Minibinder mutations against a Stella anti-sigma regulatory factor

The target was an anti-sigma regulatory factor (Ser/Thr protein kinase) from Stella, or possibly one domain of it. The site was mostly helical and combined hydrophobic residues with charged ones.

Target sequence: MPAIVLPAEPASVSRLWDWLEVELAHLDLDATRRDAIRLCAEEIATNIVTHAYPDGPAGAQFTVGLDAGPPVALTFEDAGIAFDPTAHQAVPAAGRAEDLDIGGVGIRLVRGFAQGMAYGRAGGTNRLRLTFS

Starting binder, 72 residues: MSEEERNKLRSKFVKDFMKKASKKLEAIYELRKRPKSPESEKKIQELVKEVRKMAAEYIEENEDKYELIVKR

The two are predicted to dock like this:
Amino acid sequence: MPAIVLPAEPASVSRLWDWLEVELAHLDLDATRRDAIRLCAEEIATNIVTHAYPDGPAGAQFTVGLDAGPPVALTFEDAGIAFDPTAHQAVPAAGRAEDLDIGGVGIRLVRGFAQGMAYGRAGGTNRLRLTFS
Amino acid sequence: MSEEERNKLRSKFVKDFMKKASKKLEAIYELRKRPKSPESEKKIQELVKEVRKMAAEYIEENEDKYELIVKR
Repeated sequence: MPAIVLPAEPASVSRLWDWLEVELAHLDLDATRRDAIRLCAEEIATNIVTHAYPDGPAGAQFTVGLDAGPPVALTFEDAGIAFDPTAHQAVPAAGRAEDLDIGGVGIRLVRGFAQGMAYGRAGGTNRLRLTFS
Repeated sequence: MSEEERNKLRSKFVKDFMKKASKKLEAIYELRKRPKSPESEKKIQELVKEVRKMAAEYIEENEDKYELIVKR
């Protein structure tokens, strides 16, 4: 399945949006599902580039994969600090108040719009899978 | 509530929001069809942030439905 590797920097969020538009156009999805996938991807990617590397990215990257399904799924991988978005009211270890407010709102969006969320961490890699029925 | 009933509720919840956000989403799509420029990229990011804010407000206004959707 297609995947993209992006630098952990703010410009990558816009690049992810563009990449998803191309990749989702290959799938037979209704507009509502397609928009939900893009918004959830925006929130997760923003969280990674904002929170995963509190001392700066130093060339760090993250990966986004799109599984055509069924069910359609997004997979995110990064090697930043541990952050489990499935934990209720999780506070990032190095979070700032403004970042916490933004991240908290974004995670609630993902929890409501994605059918499923599964988080794991192994070997220093965060892995998050979102499913959309 | 069954898993099927919760999925139907989620689908309606998401569809109703996307209808409210449709003009902004359409504006984003139209800007992306044009040649890239620093100005268009900035405008796209502003519109995306506005849609995110709309979603946050929508969730707060519909908290009871939201809690049913995310409840396990």

The binder's first helix lay across target W17, T32, D35, L39 and F113, and its second ran past target E42, E43 and the stretch from R108 to G112. Each variant was made on the template, the best design so far, and compared with it. All structures and binding effects here were computed predictions, not measurements.

1. For binding to the target, R32N+E41H was predicted to be inconsequential. In helix 1, R32 had rested on target W17 and formed a salt bridge with target D18, whereas N32 touched target E21. In helix 2, H41 traded a hydrogen bond to target S14 for one to D18 and removed a negative charge near that aspartate. The relief may have offset the lost salt bridge.

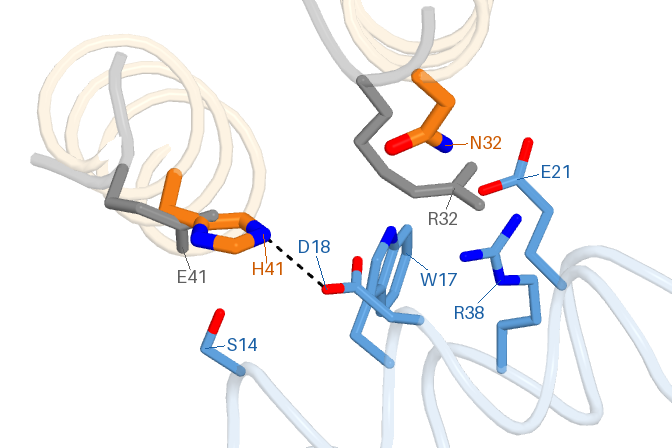
R32N+E41H near target S14, W17, D18, E21 and R38, with old side chains in gray, new ones in orange and target residues in blue. Each close-up shows one of several predicted models, with close polar atoms joined by dashes; the text follows the consensus of the predictions, so the two can differ.

2. V14S+I59V was assessed next. Verdict: a large predicted loss. V14 in helix 1 had contacted target T32 and F113, and I59 in helix 2 had contacted target R108 and L109. The variant could not be placed reliably on the target. Removing nonpolar surface from both helices was a plausible cause, but neither mutation could be blamed individually.

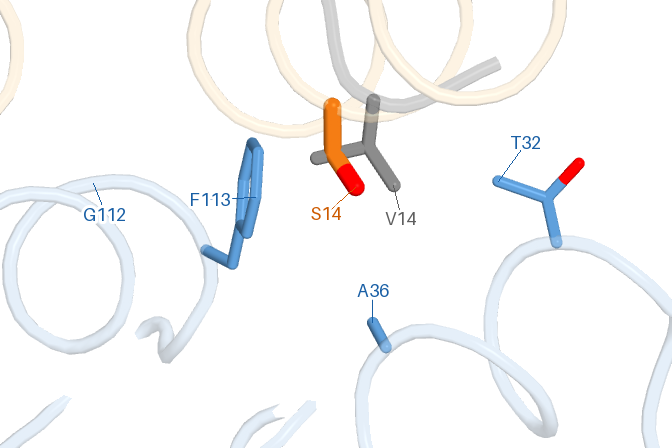
V14S with target T32, A36, G112 and F113.

3. The F13N+R32G variant's predicted affinity sank far below the template's, and its binding position was uncertain. The mutations removed the helix 1 ring that met target F113 and the arginine that reached target W17 and D18. Since variant 1 had tolerated asparagine at 32, the trouble may have been a polar residue at 13, a helix-loosening glycine at 32, or both.

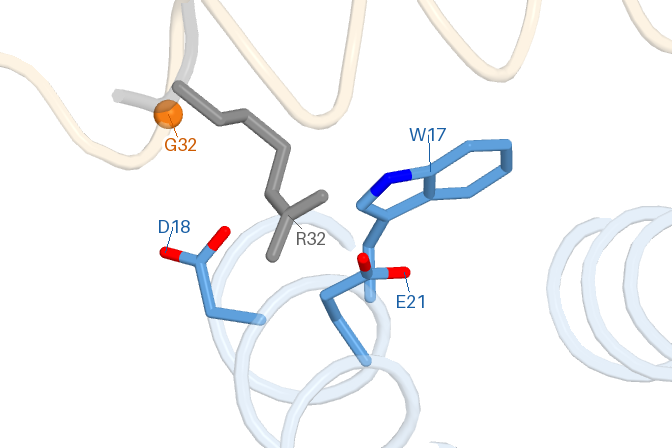
R32G laid onto the template's pose, with target W17, D18 and E21.

4. V14I on the binder left modelled binding flat. Isoleucine kept the valine's contacts with target T32 and F113 and also reached target A36. The position apparently had room for another carbon but gained little from it. The starting design remained the template.

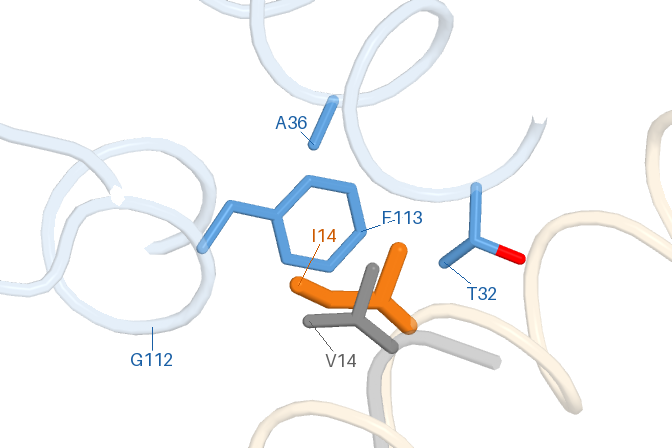
V14I among target T32, A36, G112 and F113.

5. For binding to the target, V48M was predicted to be beneficial. This helix 2 position lay against target E42 both before and after. Elsewhere, binder R32 gained a salt bridge to E42 and binder R10 reached target F113, while some helix 1 contacts loosened. Methionine is flexible and suits a helix better than valine does, so it may have let the binder settle differently. V48M entered the template.

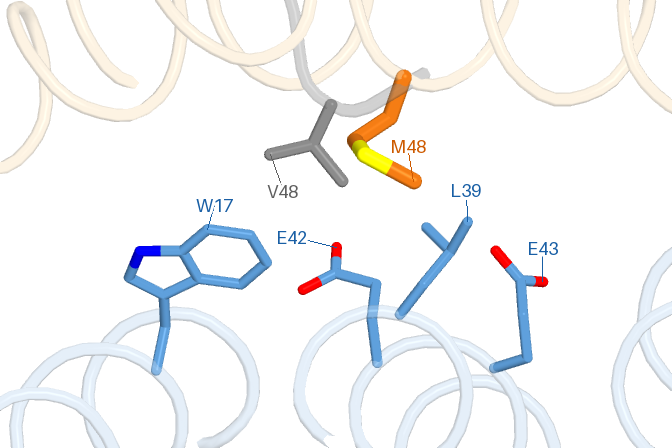
V48M with target W17, L39, E42 and E43.

6. A55G+V70T was evaluated. Verdict: a predicted gain. Both positions were in helix 2. A55 had sat against target L109, which G55 only grazed, and binder I59 now made contact with that leucine. T70 kept the valine's contact with target R111. Losing a methyl at 55 may have let the helix sit closer, and threonine may have suited the charged neighbor, but the effects were not separated. Both mutations were carried forward.

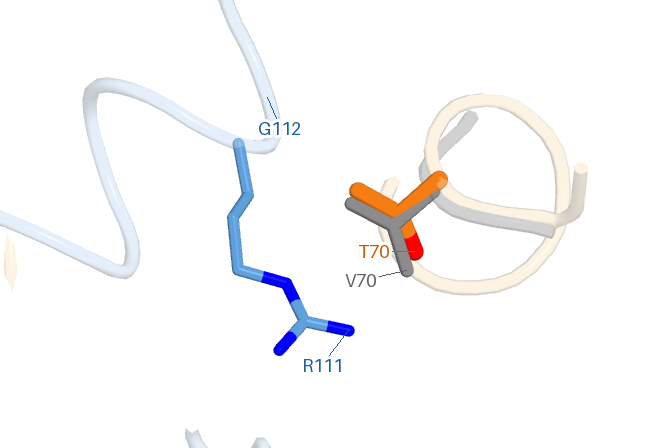
V70T beside target R111 and G112.

7. The R52Y variant's expected affinity fell below the template's. R52 in helix 2 had formed a salt bridge with target E43 and touched target I102 and V105. Tyrosine hydrogen-bonded to E43 and lay against target L39, G106 and L109. That hydrophobic contact apparently did not make up for the lost charge pairing.

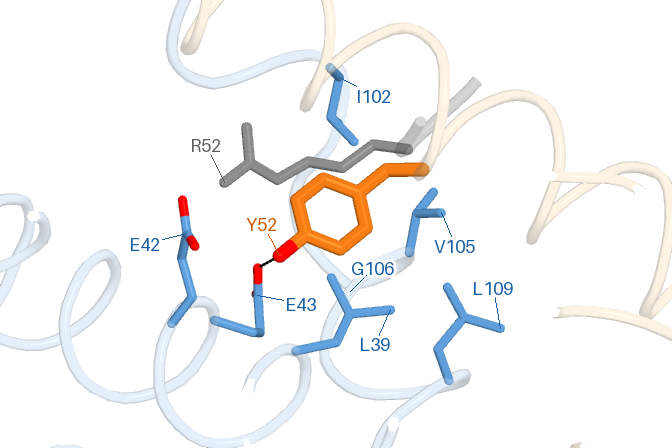
R52Y with target L39, E42, E43, I102, V105, G106 and L109.

8. E67G on the binder sent predicted binding far down. Neither residue made a lasting contact with the target. However, the neighboring binder Y66 lost its hydrogen bond to the backbone of target R108 and its contacts with R108 and G112. Glycine probably loosened this end of helix 2, and new contacts from binder R10 did not compensate.

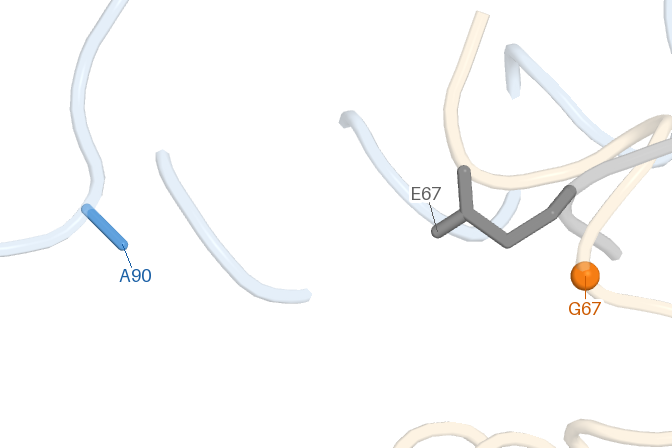
E67G with target A90.

9. For binding to the target, Y29D+K36P was computed to be beneficial. In the template, Y29 of helix 1 had rested on target W17 and hydrogen-bonded to target E21. D29 hydrogen-bonded to W17 and formed a salt bridge with target R38, though it sat near the like charges of target D18 and E21. P36, in the loop, gave up the lysine's salt bridge to D18. The new charge pair or a stiffer loop could have explained the gain. Both mutations joined the template.

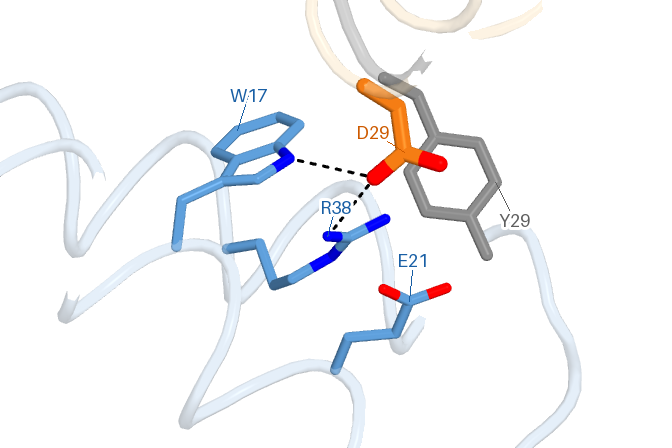
Y29D with target W17, E21 and R38.

10. K33A+R72Q was assessed. Verdict: neutral in the prediction. Alanine removed the salt bridge from K33, in helix 1, to target E21. The terminal R72 had only brushed target A114, Q115 and G116, and glutamine made no persistent contact. Neither positive charge seemed to contribute much.

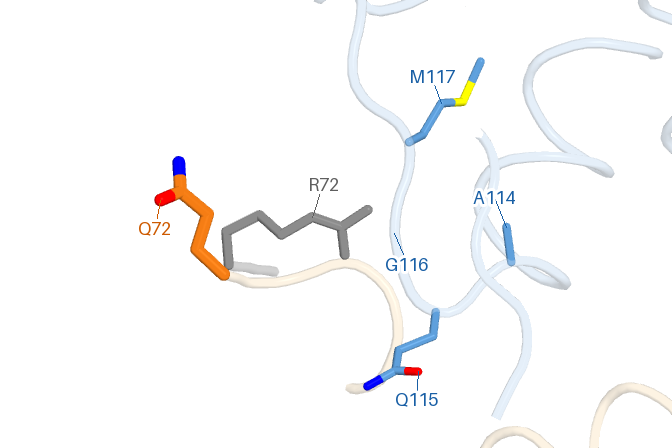
R72Q near target A114, Q115, G116 and M117.

11. The K33S variant's modelled affinity stayed level with the template's. Serine also lost the salt bridge to target E21, this time with no second mutation. That supported the view that the pair was dispensable, as salt bridges exposed to water often are.

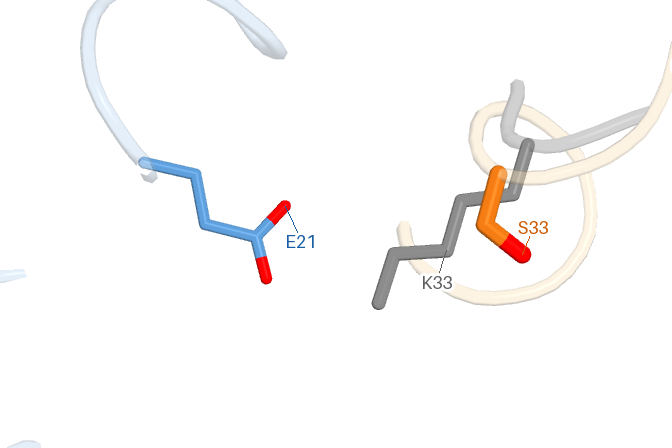
K33S beside target E21.

12. M48L on the binder left expected binding unchanged. Leucine lay against target E42 as methionine had, and no other contact changed. The position seemed to need no sulfur, since another helix-friendly hydrophobic residue served equally well. The template kept methionine.

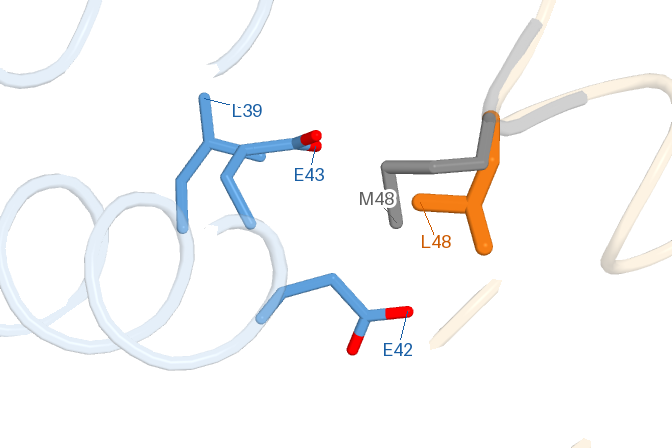
M48L with target L39, E42 and E43.

13. For binding to the target, M48I+G55A was predicted to be very harmful. I48 touched target W17 as well as E42, and A55 regained firm contact with target L109. Meanwhile, binder F17 lost L109 and binder F13 lost target G112. Isoleucine branches next to the backbone, like the less favorable starting valine, and the restored methyl may have crowded L109. Either could have shifted the helices.

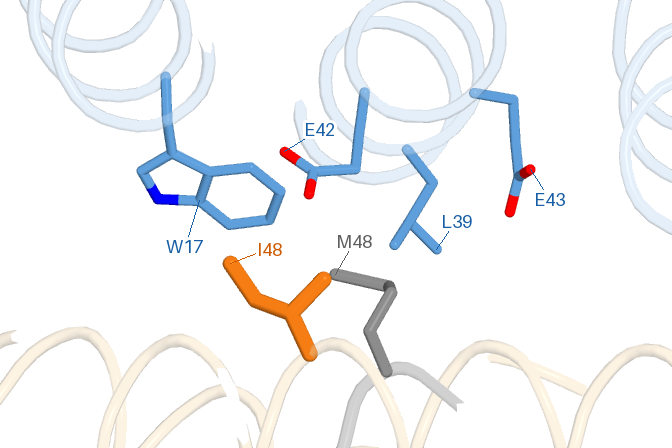
M48I with target W17, L39, E42 and E43.

14. F13I was evaluated. Verdict: predicted to be neutral. The ring had covered target G112 and F113, while isoleucine held neither. Binder R10 and Y66 gained hydrogen bonds to the backbone of target G112 and L109, respectively, which may have compensated. The ring was therefore replaceable, and any cost of asparagine in variant 3 may have come from its polarity.

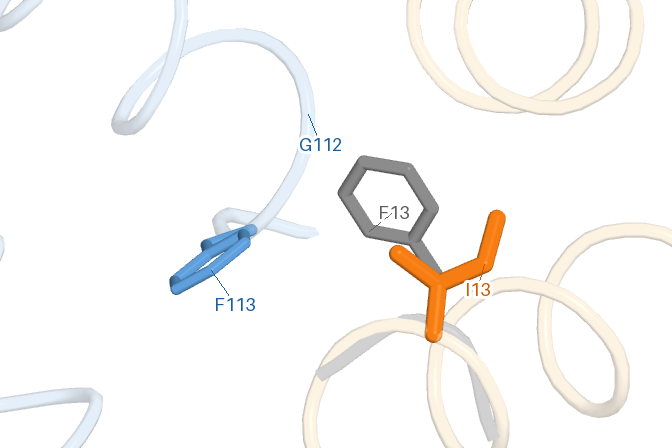
F13I beside target G112 and F113.

15. The K49E+R72Q variant's computed affinity matched the template's closely. K49 in helix 2 had no regular partner on the target, and E49 touched target I102 without forming a charge pair. Q72 again dropped the faint contacts with target A114, Q115 and G116. Both positions appeared peripheral.

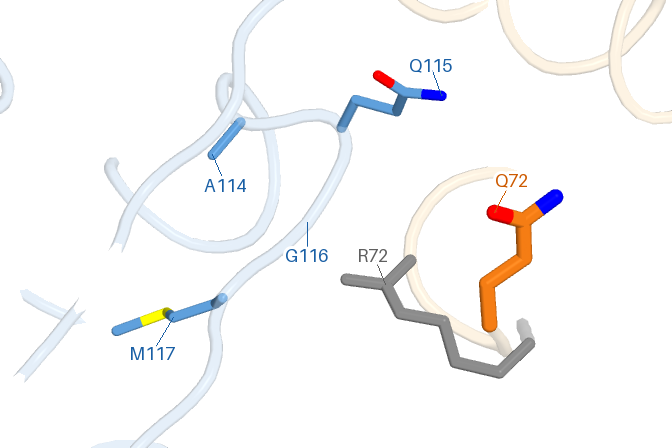
R72Q with target A114, Q115, G116 and M117.

16. A56T+I69S on the binder lowered predicted binding sharply. In helix 2, A56 had fitted against target V105, but threonine only skimmed V105, R108 and L109. Serine lost the contact that I69 had made with target G112. As in variant 8, binder Y66 lost its hydrogen bond to the backbone of target R108. A branched residue in a tight spot, the lost hydrophobic cover, or both may have unseated the helix.

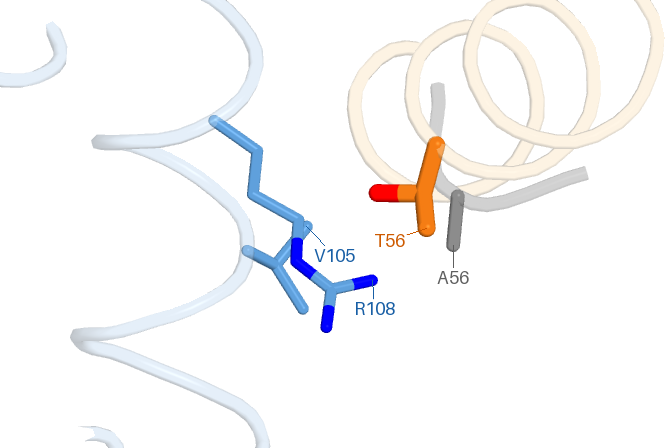
A56T near target V105 and R108.

17. For binding to the target, R10A+L25Q was expected to be very harmful. R10 in helix 1 had stretched along target F113 and Q115, and alanine scarcely reached Q115. L25 had made only light contact with target W17 and L39, as Q25 did with L39. Binder F13 and F17 also lost contacts. Glutamine may have disturbed the binder's own hydrophobic packing, though its effect was not isolated.

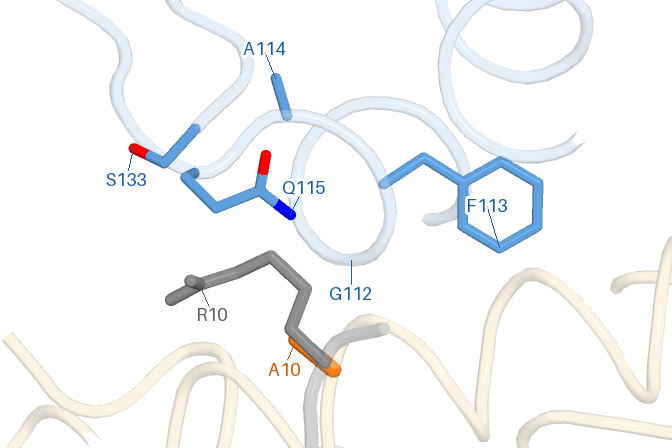
R10A with target G112, F113, A114, Q115 and S133.

18. R10A+M18F was assessed. Verdict: a predicted loss. A10 made no lasting contact. F18 kept the methionine's contacts with target T32, D35, A36 and F113 and added target L39, but binder A56 and I69 lost target V105 and G112. The ring may have propped helix 2 away. R10A was common to this variant and the previous one, which suggested, without proving, that the arginine mattered.

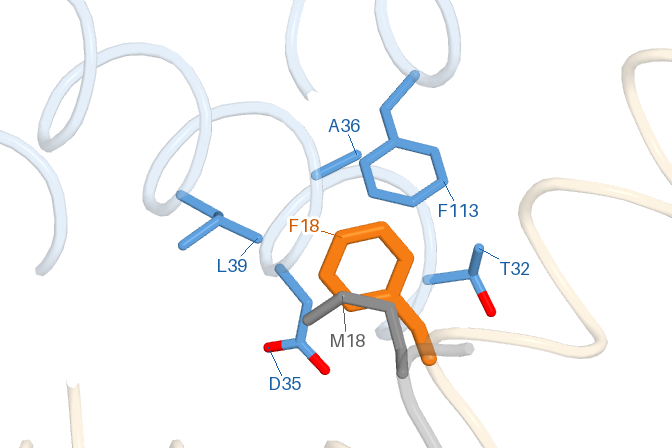
M18F among target T32, D35, A36, L39 and F113.

The best design overall was variant 9, which carried Y29D+K36P+V48M+A55G+V70T. It was predicted to bind far better than the starting design, and its interface was modelled with confidence.

Final sequence: MSEEERNKLRSKFVKDFMKKASKKLEAIDELRKRPPSPESEKKIQELMKEVRKMGAEYIEENEDKYELITKR

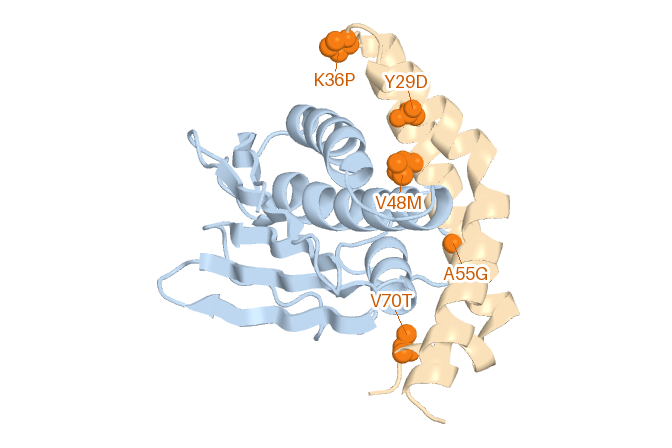
The final complex, with the target in pale blue, the binder in pale orange and side chains that differ from the start as orange spheres.

The predictions favored a hydrophobic face on helix 1, with binder positions 13, 14, 17 and 18 around target F113 and the long R10 alongside. Isoleucine was tolerated at 13 or 14. On helix 2 they favored methionine or leucine at 48 against target E42, and arginine at 52 paired with target E43. The best design also had small residues at 55 and 56 near target L109 and V105, and kept I59, Y66 and I69 along target R108 and G112, with Y66 hydrogen-bonded to the target backbone. Aspartate at 29, facing target W17 and R38, and threonine at 70 each arrived with a second mutation, so their own value was less certain. Positions 33, 49 and 72 tolerated change.

The clearest things to avoid, from single mutations, were glycine at 67 and tyrosine in place of R52. Paired mutations also argued against polar residues at 13, 14, 25 and 69, branching next to the backbone at 48 and 56, and shortening R10. Extra contacts at a mutated position did not by themselves improve predicted binding, and several losses coincided with neighboring binder residues slipping off the target.